Designing a minibinder against an archaeal TNase-like domain

A lone tryptophan was the most distinctive residue of the chosen site, a patch of strands and loops on an archaeal TNase-like domain-containing protein. Around it lay other hydrophobic side chains and several acidic ones. All structures here were computed, not measured, as was every judgment of whether a mutation strengthened, weakened or preserved binding.

Target sequence: MDGDTIVISDERVRLVGIDTPELHPTPEPGALEAKQFVEELCFGKEVGLDVDDLEPKDKYGRTLAIVYVNMDNSWVNLNAELLRVGLAEILYIPPSEFNPYRWLESEN

Starting minibinder, 77 residues: QPENTVLAVVHVEAPPREIGGRRFRMYSNKRMWLARNATTAELTRQVRRAFPDLDVIGVVIKVRGRVVLKFPMPRRQ

The two are predicted to dock like this:
Amino acid sequence: MDGDTIVISDERVRLVGIDTPELHPTPEPGALEAKQFVEELCFGKEVGLDVDDLEPKDKYGRTLAIVYVNMDNSWVNLNAELLRVGLAEILYIPPSEFNPYRWLESEN
Amino acid sequence: QPENTVLAVVHVEAPPREIGGRRFRMYSNKRMWLARNATTAELTRQVRRAFPDLDVIGVVIKVRGRVVLKFPMPRRQ
């Protein structure tokens, strides 16, 4: 798994609208950091998936979604957090109901 | 350390919930000590006790990162 593909329960989830460095076959710079960031934020937390209504699954069967993590009664958009901390880049592929450029405009 | 138990990560799914006008598929997880030969009925009771604020509909139990059990929750009320 890399930082933009995670397993929640037994479901493979692709973080829609972003791209992290590739972990395999050899980790690109930042790949391990992105993976670790996602794992640390999600473990033991309540998580909500907002599945892309226009393209719910990709051709590999991964669920395309925004992942929200509940941190101290506040829902944090994980896809956007990876962009904010510099561990992911925008990857906007229509059709999608989500526009990741809007996440950059919504500073706190 | 508890005898006859194993440390697991219990992943649960709950029905979608509306937050800020959008519907989210809901998940949570907890690290739990589980009896090695717990029945599904016993596990059901433990899961409901561990996640009292969620209407759990599905359970995936992992030990050392591997799925060892997956089951739907029985409906109630």

In the starting model, the binder's third strand paired with the target's backbone at Val47 and Leu49. A script introduced mutations into the binder, and each variant was compared with the baseline, meaning the best design up to that point.

Variant 1. Leu54Ile was predicted to bind better than the starting design. Leu54, in a binder loop, had only grazed the target's Glu46, and isoleucine made no lasting contact. Elsewhere, the binder's Asn29 gained a hydrogen bond to the backbone of target Cys42, while its Ile19 left target Trp75. Any benefit was presumably indirect. This variant became the baseline.

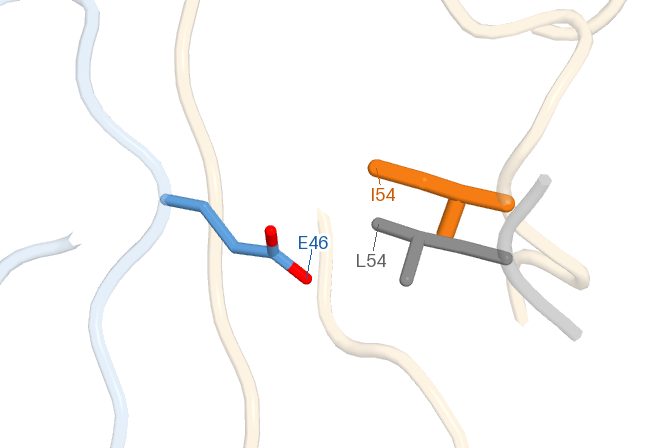
Leu54Ile near target Glu46, with the old side chain in gray, the new one in orange and target residues in blue. Throughout, dashed lines are the polar contacts of just the one model drawn; only those that persist from model to model count as bonds in the text.

Variant 2. Ser28Leu with Lys70Glu appeared, in the computation, to compromise binding. On the third strand, leucine rested against the target's Glu46, which serine had hardly reached. On the fifth, glutamate replaced a salt bridge to target Asp10 with a like charge close by. Repulsion was a plausible cause, though the mutations were not separated.

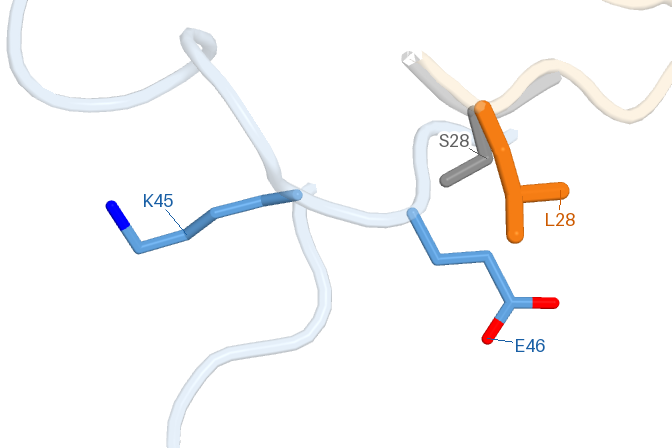
Ser28Leu beside target Lys45 and Glu46.

Variant 3. According to the prediction, Tyr27Phe made the binder no better or worse at holding the target. Phenylalanine kept this third-strand position's packing against target Ile8, Ser9 and Leu49 and its backbone pairing with Val47. Only the hydrogen bond to target Glu11 disappeared, suggesting that the hydroxyl added little. The baseline kept tyrosine.

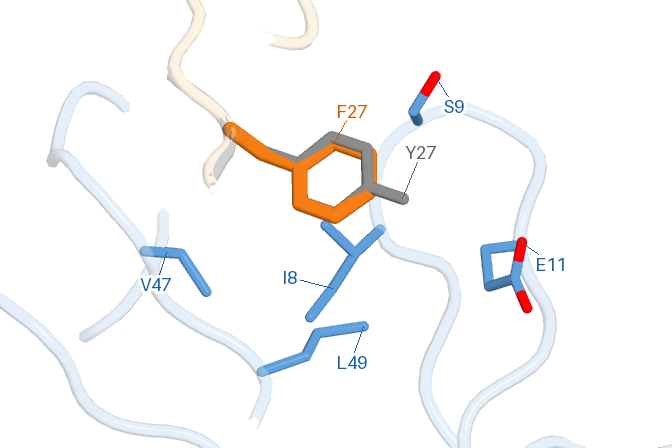
Tyr27Phe among target Ile8, Ser9, Glu11, Val47 and Leu49.

Variant 4. Tyr27Trp with Val67Arg was expected to leave the binder attached far less tightly. Tryptophan retained target Ile8, Leu49 and Val47 but lost Ser9 and Glu11. On the fifth strand, arginine formed a salt bridge with target Asp10, which valine had merely brushed, and the binder's Val60 lost contact with that aspartate. The larger ring may have fitted poorly, or arginine may have crowded its neighbors.

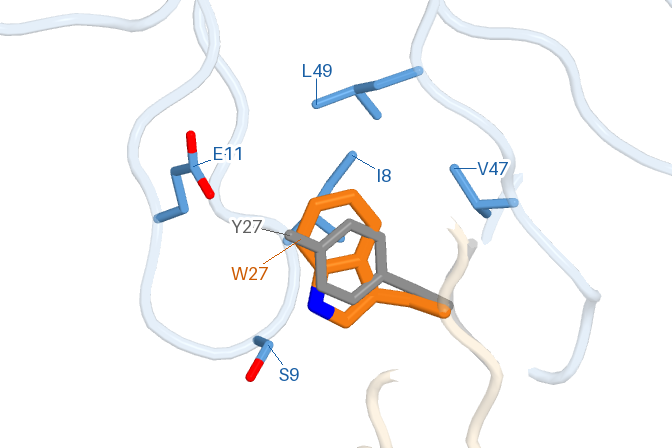
Tyr27Trp among target Ile8, Ser9, Glu11, Val47 and Leu49.

Variant 5. In silico, the affinity of Arg22His with Met26Arg fell far below the baseline's. Both positions lay on the third strand. Arg22 had formed salt bridges with target Asp50 and Glu97 and leaned on Phe98, whereas histidine scarcely reached Asp50. Arginine at 26 gained a salt bridge to target Glu46 but gave up methionine's packing against Glu46, Gly48 and Trp75. The binder's Asn29 also lost its bond to target Cys42. The new ion pair apparently could not offset these losses.

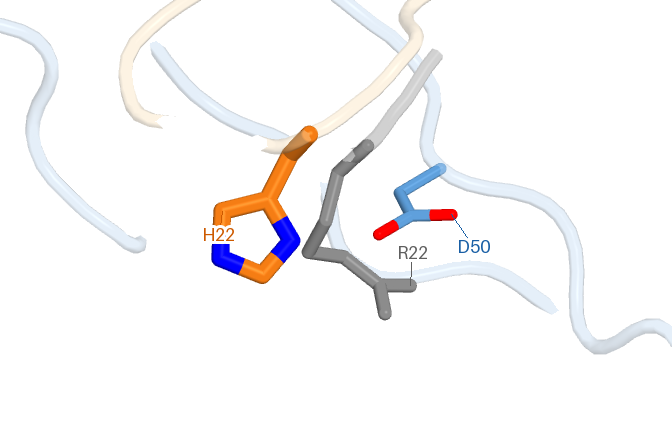
Arg22His near target Asp50, with the old binder laid onto the new pose.

Variant 6. The Arg17Phe variant showed poorer predicted binding. Arg17, on the second strand, had bridged to target Glu46 in the starting model but only skimmed Trp75 in the baseline. Phenylalanine found no stable partner. The binder's Ser28 gained contact with target Glu46, while Met26 lost target Gly48 and Asn29 lost target Cys42, hinting at an indirect effect.

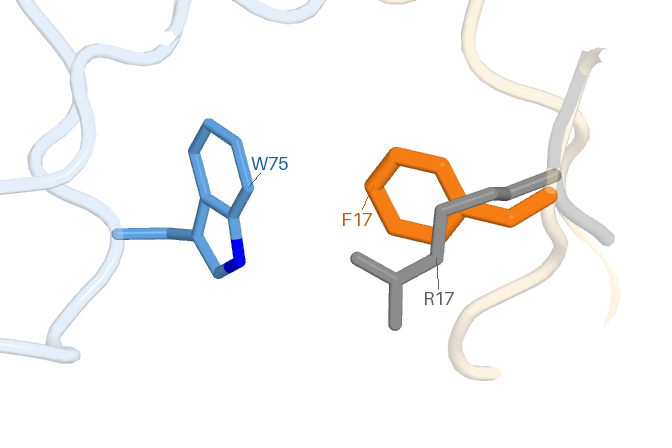
Arg17Phe near target Trp75.

Variant 7. Arg17His came out worse than the baseline in the calculation. Histidine lost the faint contact with target Trp75 and made no steady new one, which hardly explained the result. Since both replacements removed a positive charge, general attraction to the acidic target may have mattered.

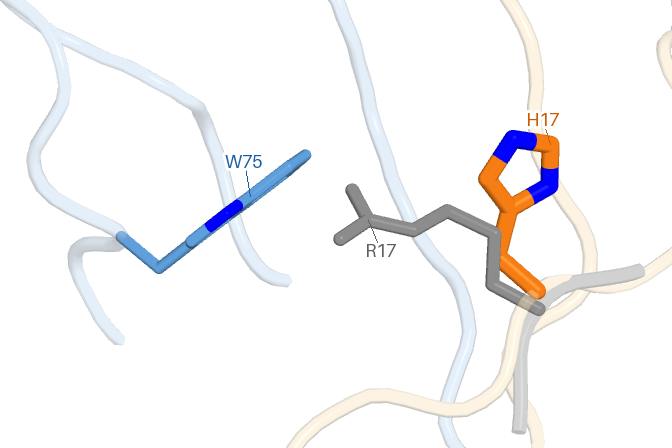
Arg17His near target Trp75.

Variant 8. Arg22His alone appeared to weaken modelled binding. Histidine packed against and hydrogen-bonded to target Asp50, but the salt bridges and the Phe98 contact vanished, as did the bond from binder Asn29 to target Cys42. A shorter, mostly neutral side chain seemed a poor substitute here. The decline was milder than in variant 5, suggesting that Met26Arg had added harm there.

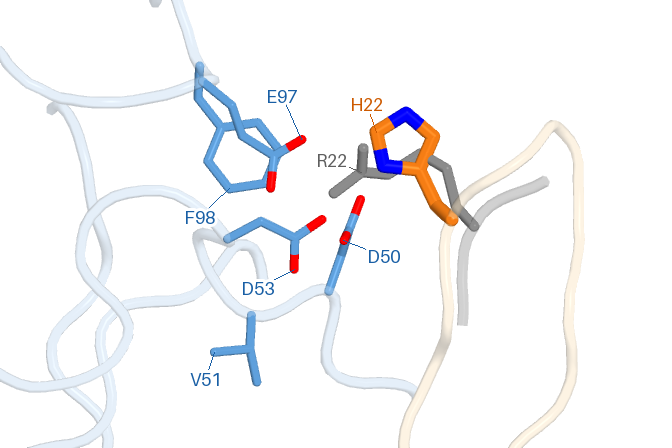
Arg22His with target Asp50, Glu97 and Phe98.

Variant 9. The prediction was that Met26Glu made the binder much worse at holding the target. Glutamate still touched target Trp75 but lost Glu46 and Gly48, and binder Asn29 again let go of target Cys42. Taken with variant 5, this suggested that the position needed methionine's flexible, nonpolar chain more than a charge of either sign.

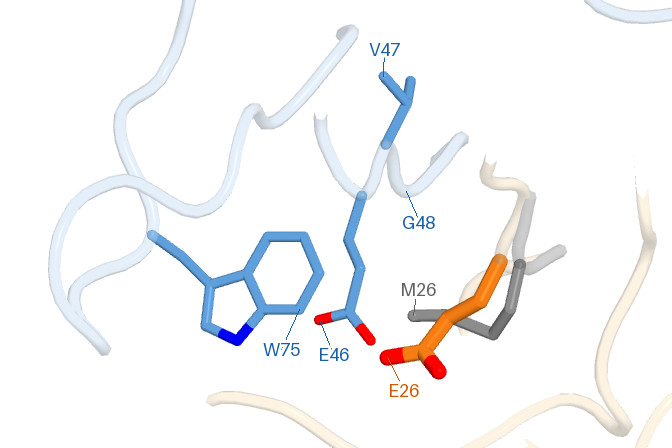
Met26Glu with target Glu46, Gly48 and Trp75.

Variant 10. Arg23Asn with Asn29Phe, both on the third strand, probably loosened the modelled binding. Position 23 remained marginal to target Leu49 and Asp50. Phenylalanine traded Asn29's hydrogen bonds to the backbone of target Cys42 and Gly44 for packing against Ile8, Cys42 and Val47. Binder His11 and Arg25 gained contacts, while Tyr27 slipped from target Ser9 and Val60 from target Asp10. The lost hydrogen bonds were a likely, though unisolated, cause.

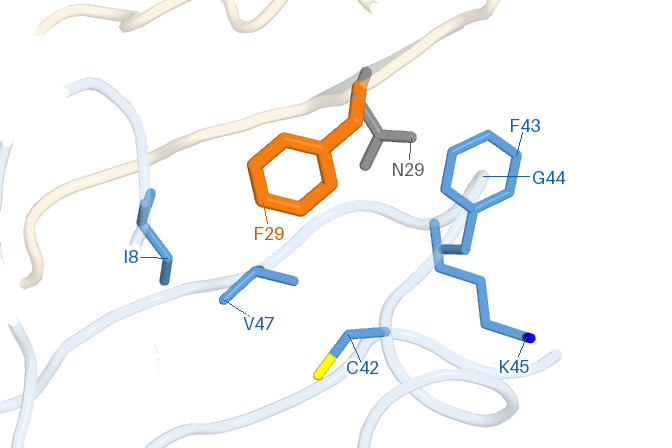
Asn29Phe with target Ile8, Cys42, Gly44 and Val47.

Variant 11. The computed affinity of Lys70Gly declined sharply relative to the baseline. Lysine had lain against target Asp10 and formed a salt bridge with it. The variant could not be placed on the target with confidence, so its contacts were unknown. Glycine offered neither charge nor packing, and may also have destabilized the binder's strand.

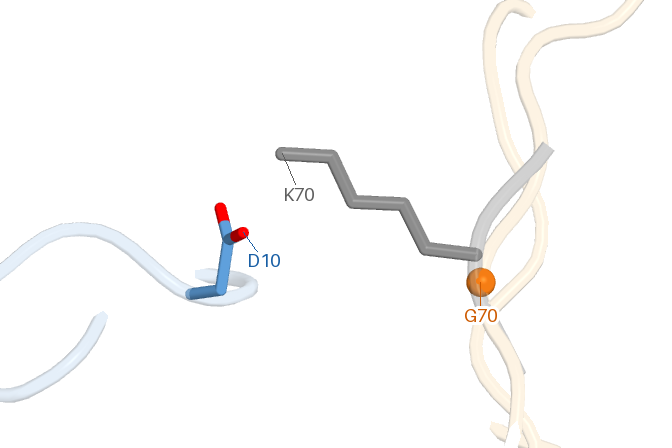
Lys70Gly near target Asp10, with the variant laid onto the earlier design's pose.

Variant 12. Arg22Thr with Val60Phe showed far poorer binding in the model. Threonine touched target Asp50 but lost arginine's salt bridges and its reach to Phe98. On the fourth strand, phenylalanine met target Ser9 and Asp10 just as valine had. The result fitted a preference for arginine at 22, although the added bulk at 60 could also have hurt.

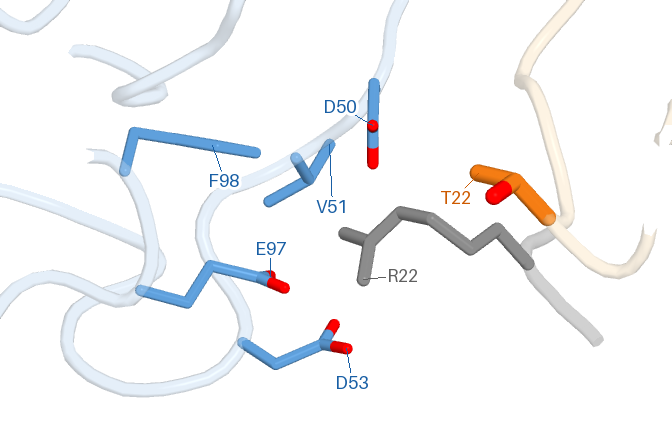
Arg22Thr with target Asp50, Glu97 and Phe98.

Variant 13. Lys70Arg was computed to be about equivalent to the baseline. Arginine preserved the salt bridge to target Asp10 without lysine's close packing. Set beside glutamate and glycine, it suggested that a long, positive side chain was the requirement. Lysine stayed.

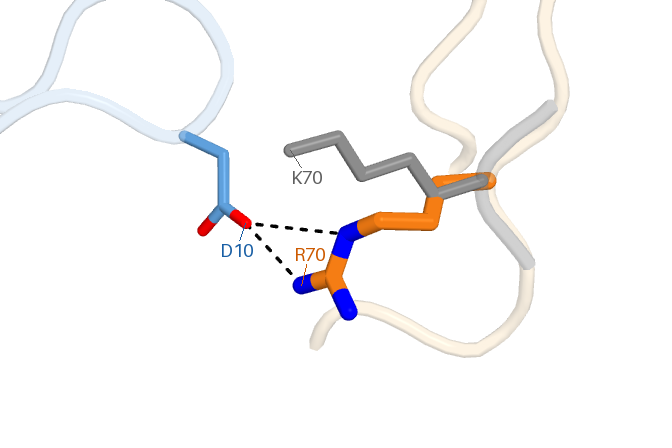
Lys70Arg beside target Asp10.

Variant 14. Phe24Leu appeared to boost predicted binding. Phenylalanine on the third strand had rested on target Asp50 and Tyr68. Leucine kept these and added Gly48 and Leu49, while binder Ile19 returned to target Trp75. The smaller, branched side chain may have let the strands settle closer together. This variant became the baseline.

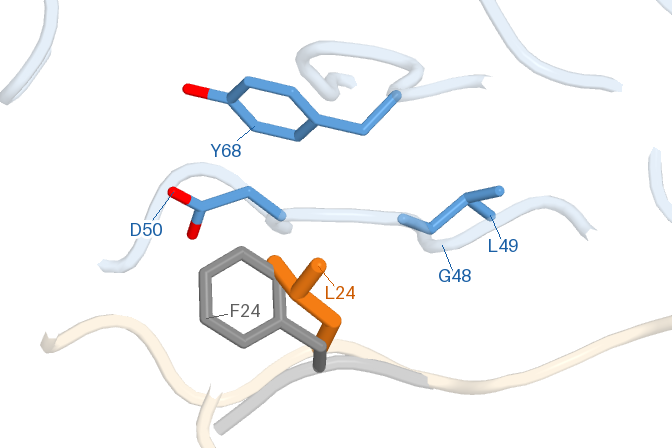
Phe24Leu with target Gly48, Leu49, Asp50 and Tyr68.

Variant 15. According to the prediction, Tyr27Phe with Arg64Asp held the target about as well as the baseline. Phenylalanine again lost only the hydrogen bond to target Glu11. Position 64, in a binder loop, had no steady target contact with either charge, which probably explained the tolerance. Neither mutation was kept.

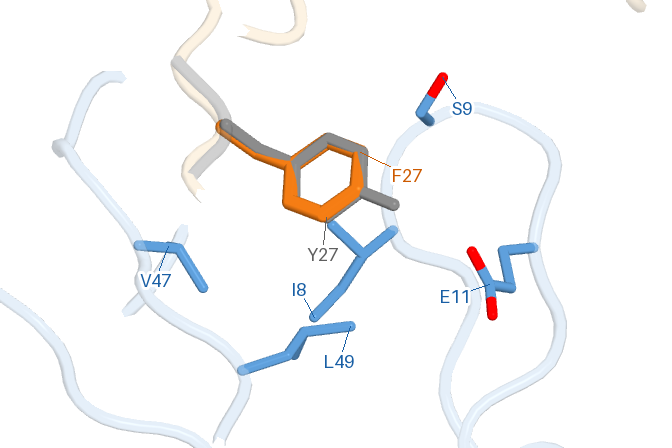
Tyr27Phe, from the double mutant, among target Ile8, Ser9, Glu11, Val47 and Leu49.

Variant 16. Tyr27Phe alone, now on the Leu24 baseline, was expected to bind about as tightly as that baseline. Packing on target Ile8, Ser9 and Leu49 and pairing with Val47 survived, and the Glu11 bond again seemed dispensable. Tyrosine remained.

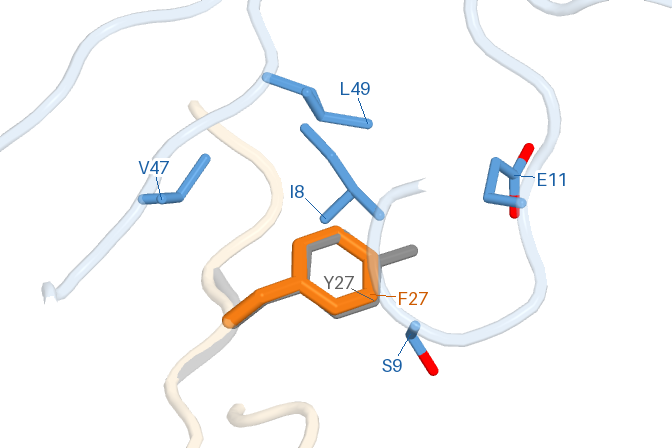
Tyr27Phe among target Ile8, Ser9, Glu11, Val47 and Leu49.

Variant 17. In silico, Arg25Tyr with Arg31Leu improved affinity over the baseline. Both lay on the third strand. Tyrosine kept the backbone bond to target Leu49 and the packing on Val51, but lost the salt bridge to Glu11. Leucine only brushed target Phe43, where arginine had packed. Binder Arg22 also left target Asp50, and Leu24 left target Leu49. These losses did not explain the gain, and neither mutation could be credited alone. Both entered the baseline.

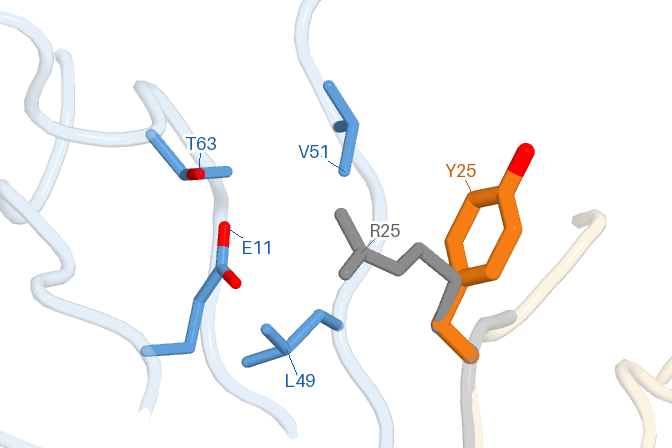
Arg25Tyr with target Glu11, Leu49 and Val51.

Variant 18. The Asn29Asp variant showed weaker computed binding. Aspartate kept a hydrogen bond to the backbone of target Gly44 and touched Phe43, but lost Cys42. Like phenylalanine, it lacked the side-chain amide that can donate a hydrogen bond to a backbone carbonyl, a likely reason for the decline.

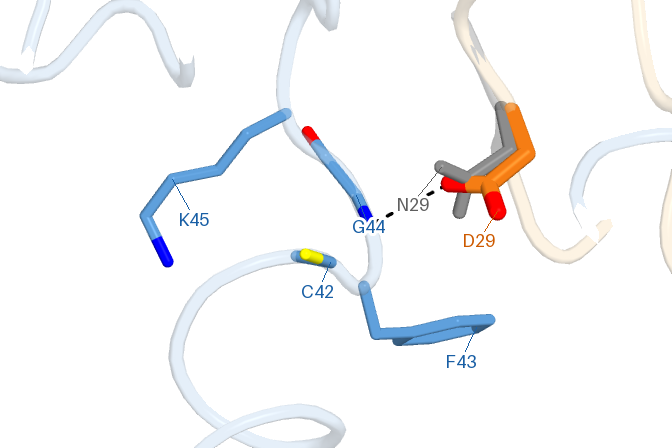
Asn29Asp with target Cys42, Phe43 and Gly44.

Variant 19. Tyr27Arg was predicted to be worse than the baseline. Arginine kept target Ile8 and the Val47 pairing, packed on Val47 and formed a salt bridge with Glu11, but lost Ser9 and Leu49. Binder Met26 gained target Gly48, and Val60 gained target Ser9 and Asp10. Even so, a ring in this largely hydrophobic spot seemed worth more than an ion pair.

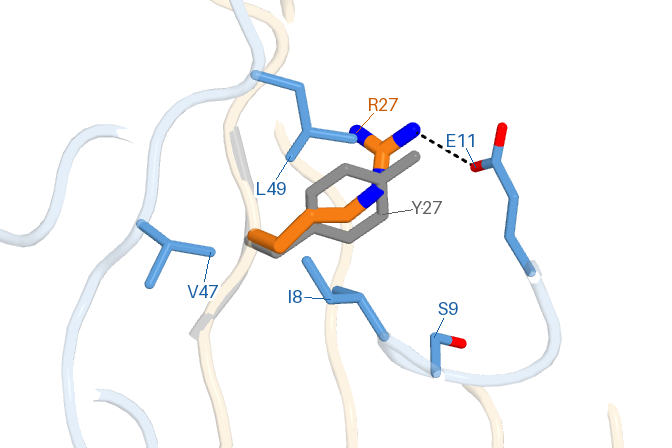
Tyr27Arg among target Ile8, Ser9, Glu11, Val47 and Leu49.

The best design overall was variant 17, carrying Leu54Ile, Phe24Leu, Arg25Tyr and Arg31Leu. It was predicted to bind far better than the starting design, with a confidently modelled interface.

Final sequence: QPENTVLAVVHVEAPPREIGGRRLYMYSNKLMWLARNATTAELTRQVRRAFPDIDVIGVVIKVRGRVVLKFPMPRRQ

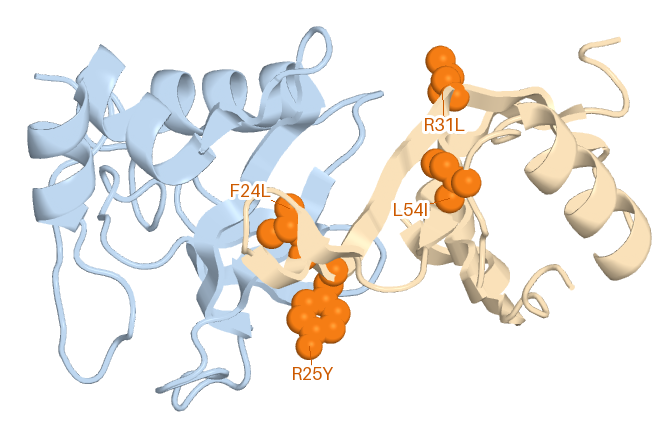
The final complex, with the target in pale blue, the binder in pale orange and side chains that differ from the start as orange spheres.

The predictions favored a binder strand whose positions 25 and 27 paired with the backbone of target Leu49 and Val47, with largely nonpolar side chains along it. That meant leucine at 24 against target Gly48, Asp50 and Tyr68, methionine at 26 against target Glu46 and Trp75, and tyrosine or phenylalanine at 27 against target Ile8, Ser9 and Leu49. Tyr25 and Leu31 were supported only as a pair, and Ile54 seemed to act indirectly.

Around this core, the models preferred asparagine at binder position 29 for the backbone of target Cys42 and Gly44, and lysine or arginine at 70 for target Asp10. They also preferred arginine at 17 and 22, although Arg17 ended without a steady contact and Arg22 ended against target Tyr68 instead of in its earlier salt bridges.

The predictions argued against a charge at 26 or 27, an acid at 29, glycine or an acid at 70, and shorter side chains at 22. Bulky rings such as Trp27, Phe29 and Phe60 were suspect, though tested only alongside other mutations. Despite the target's acidity, no variant that added a salt bridge improved predicted binding.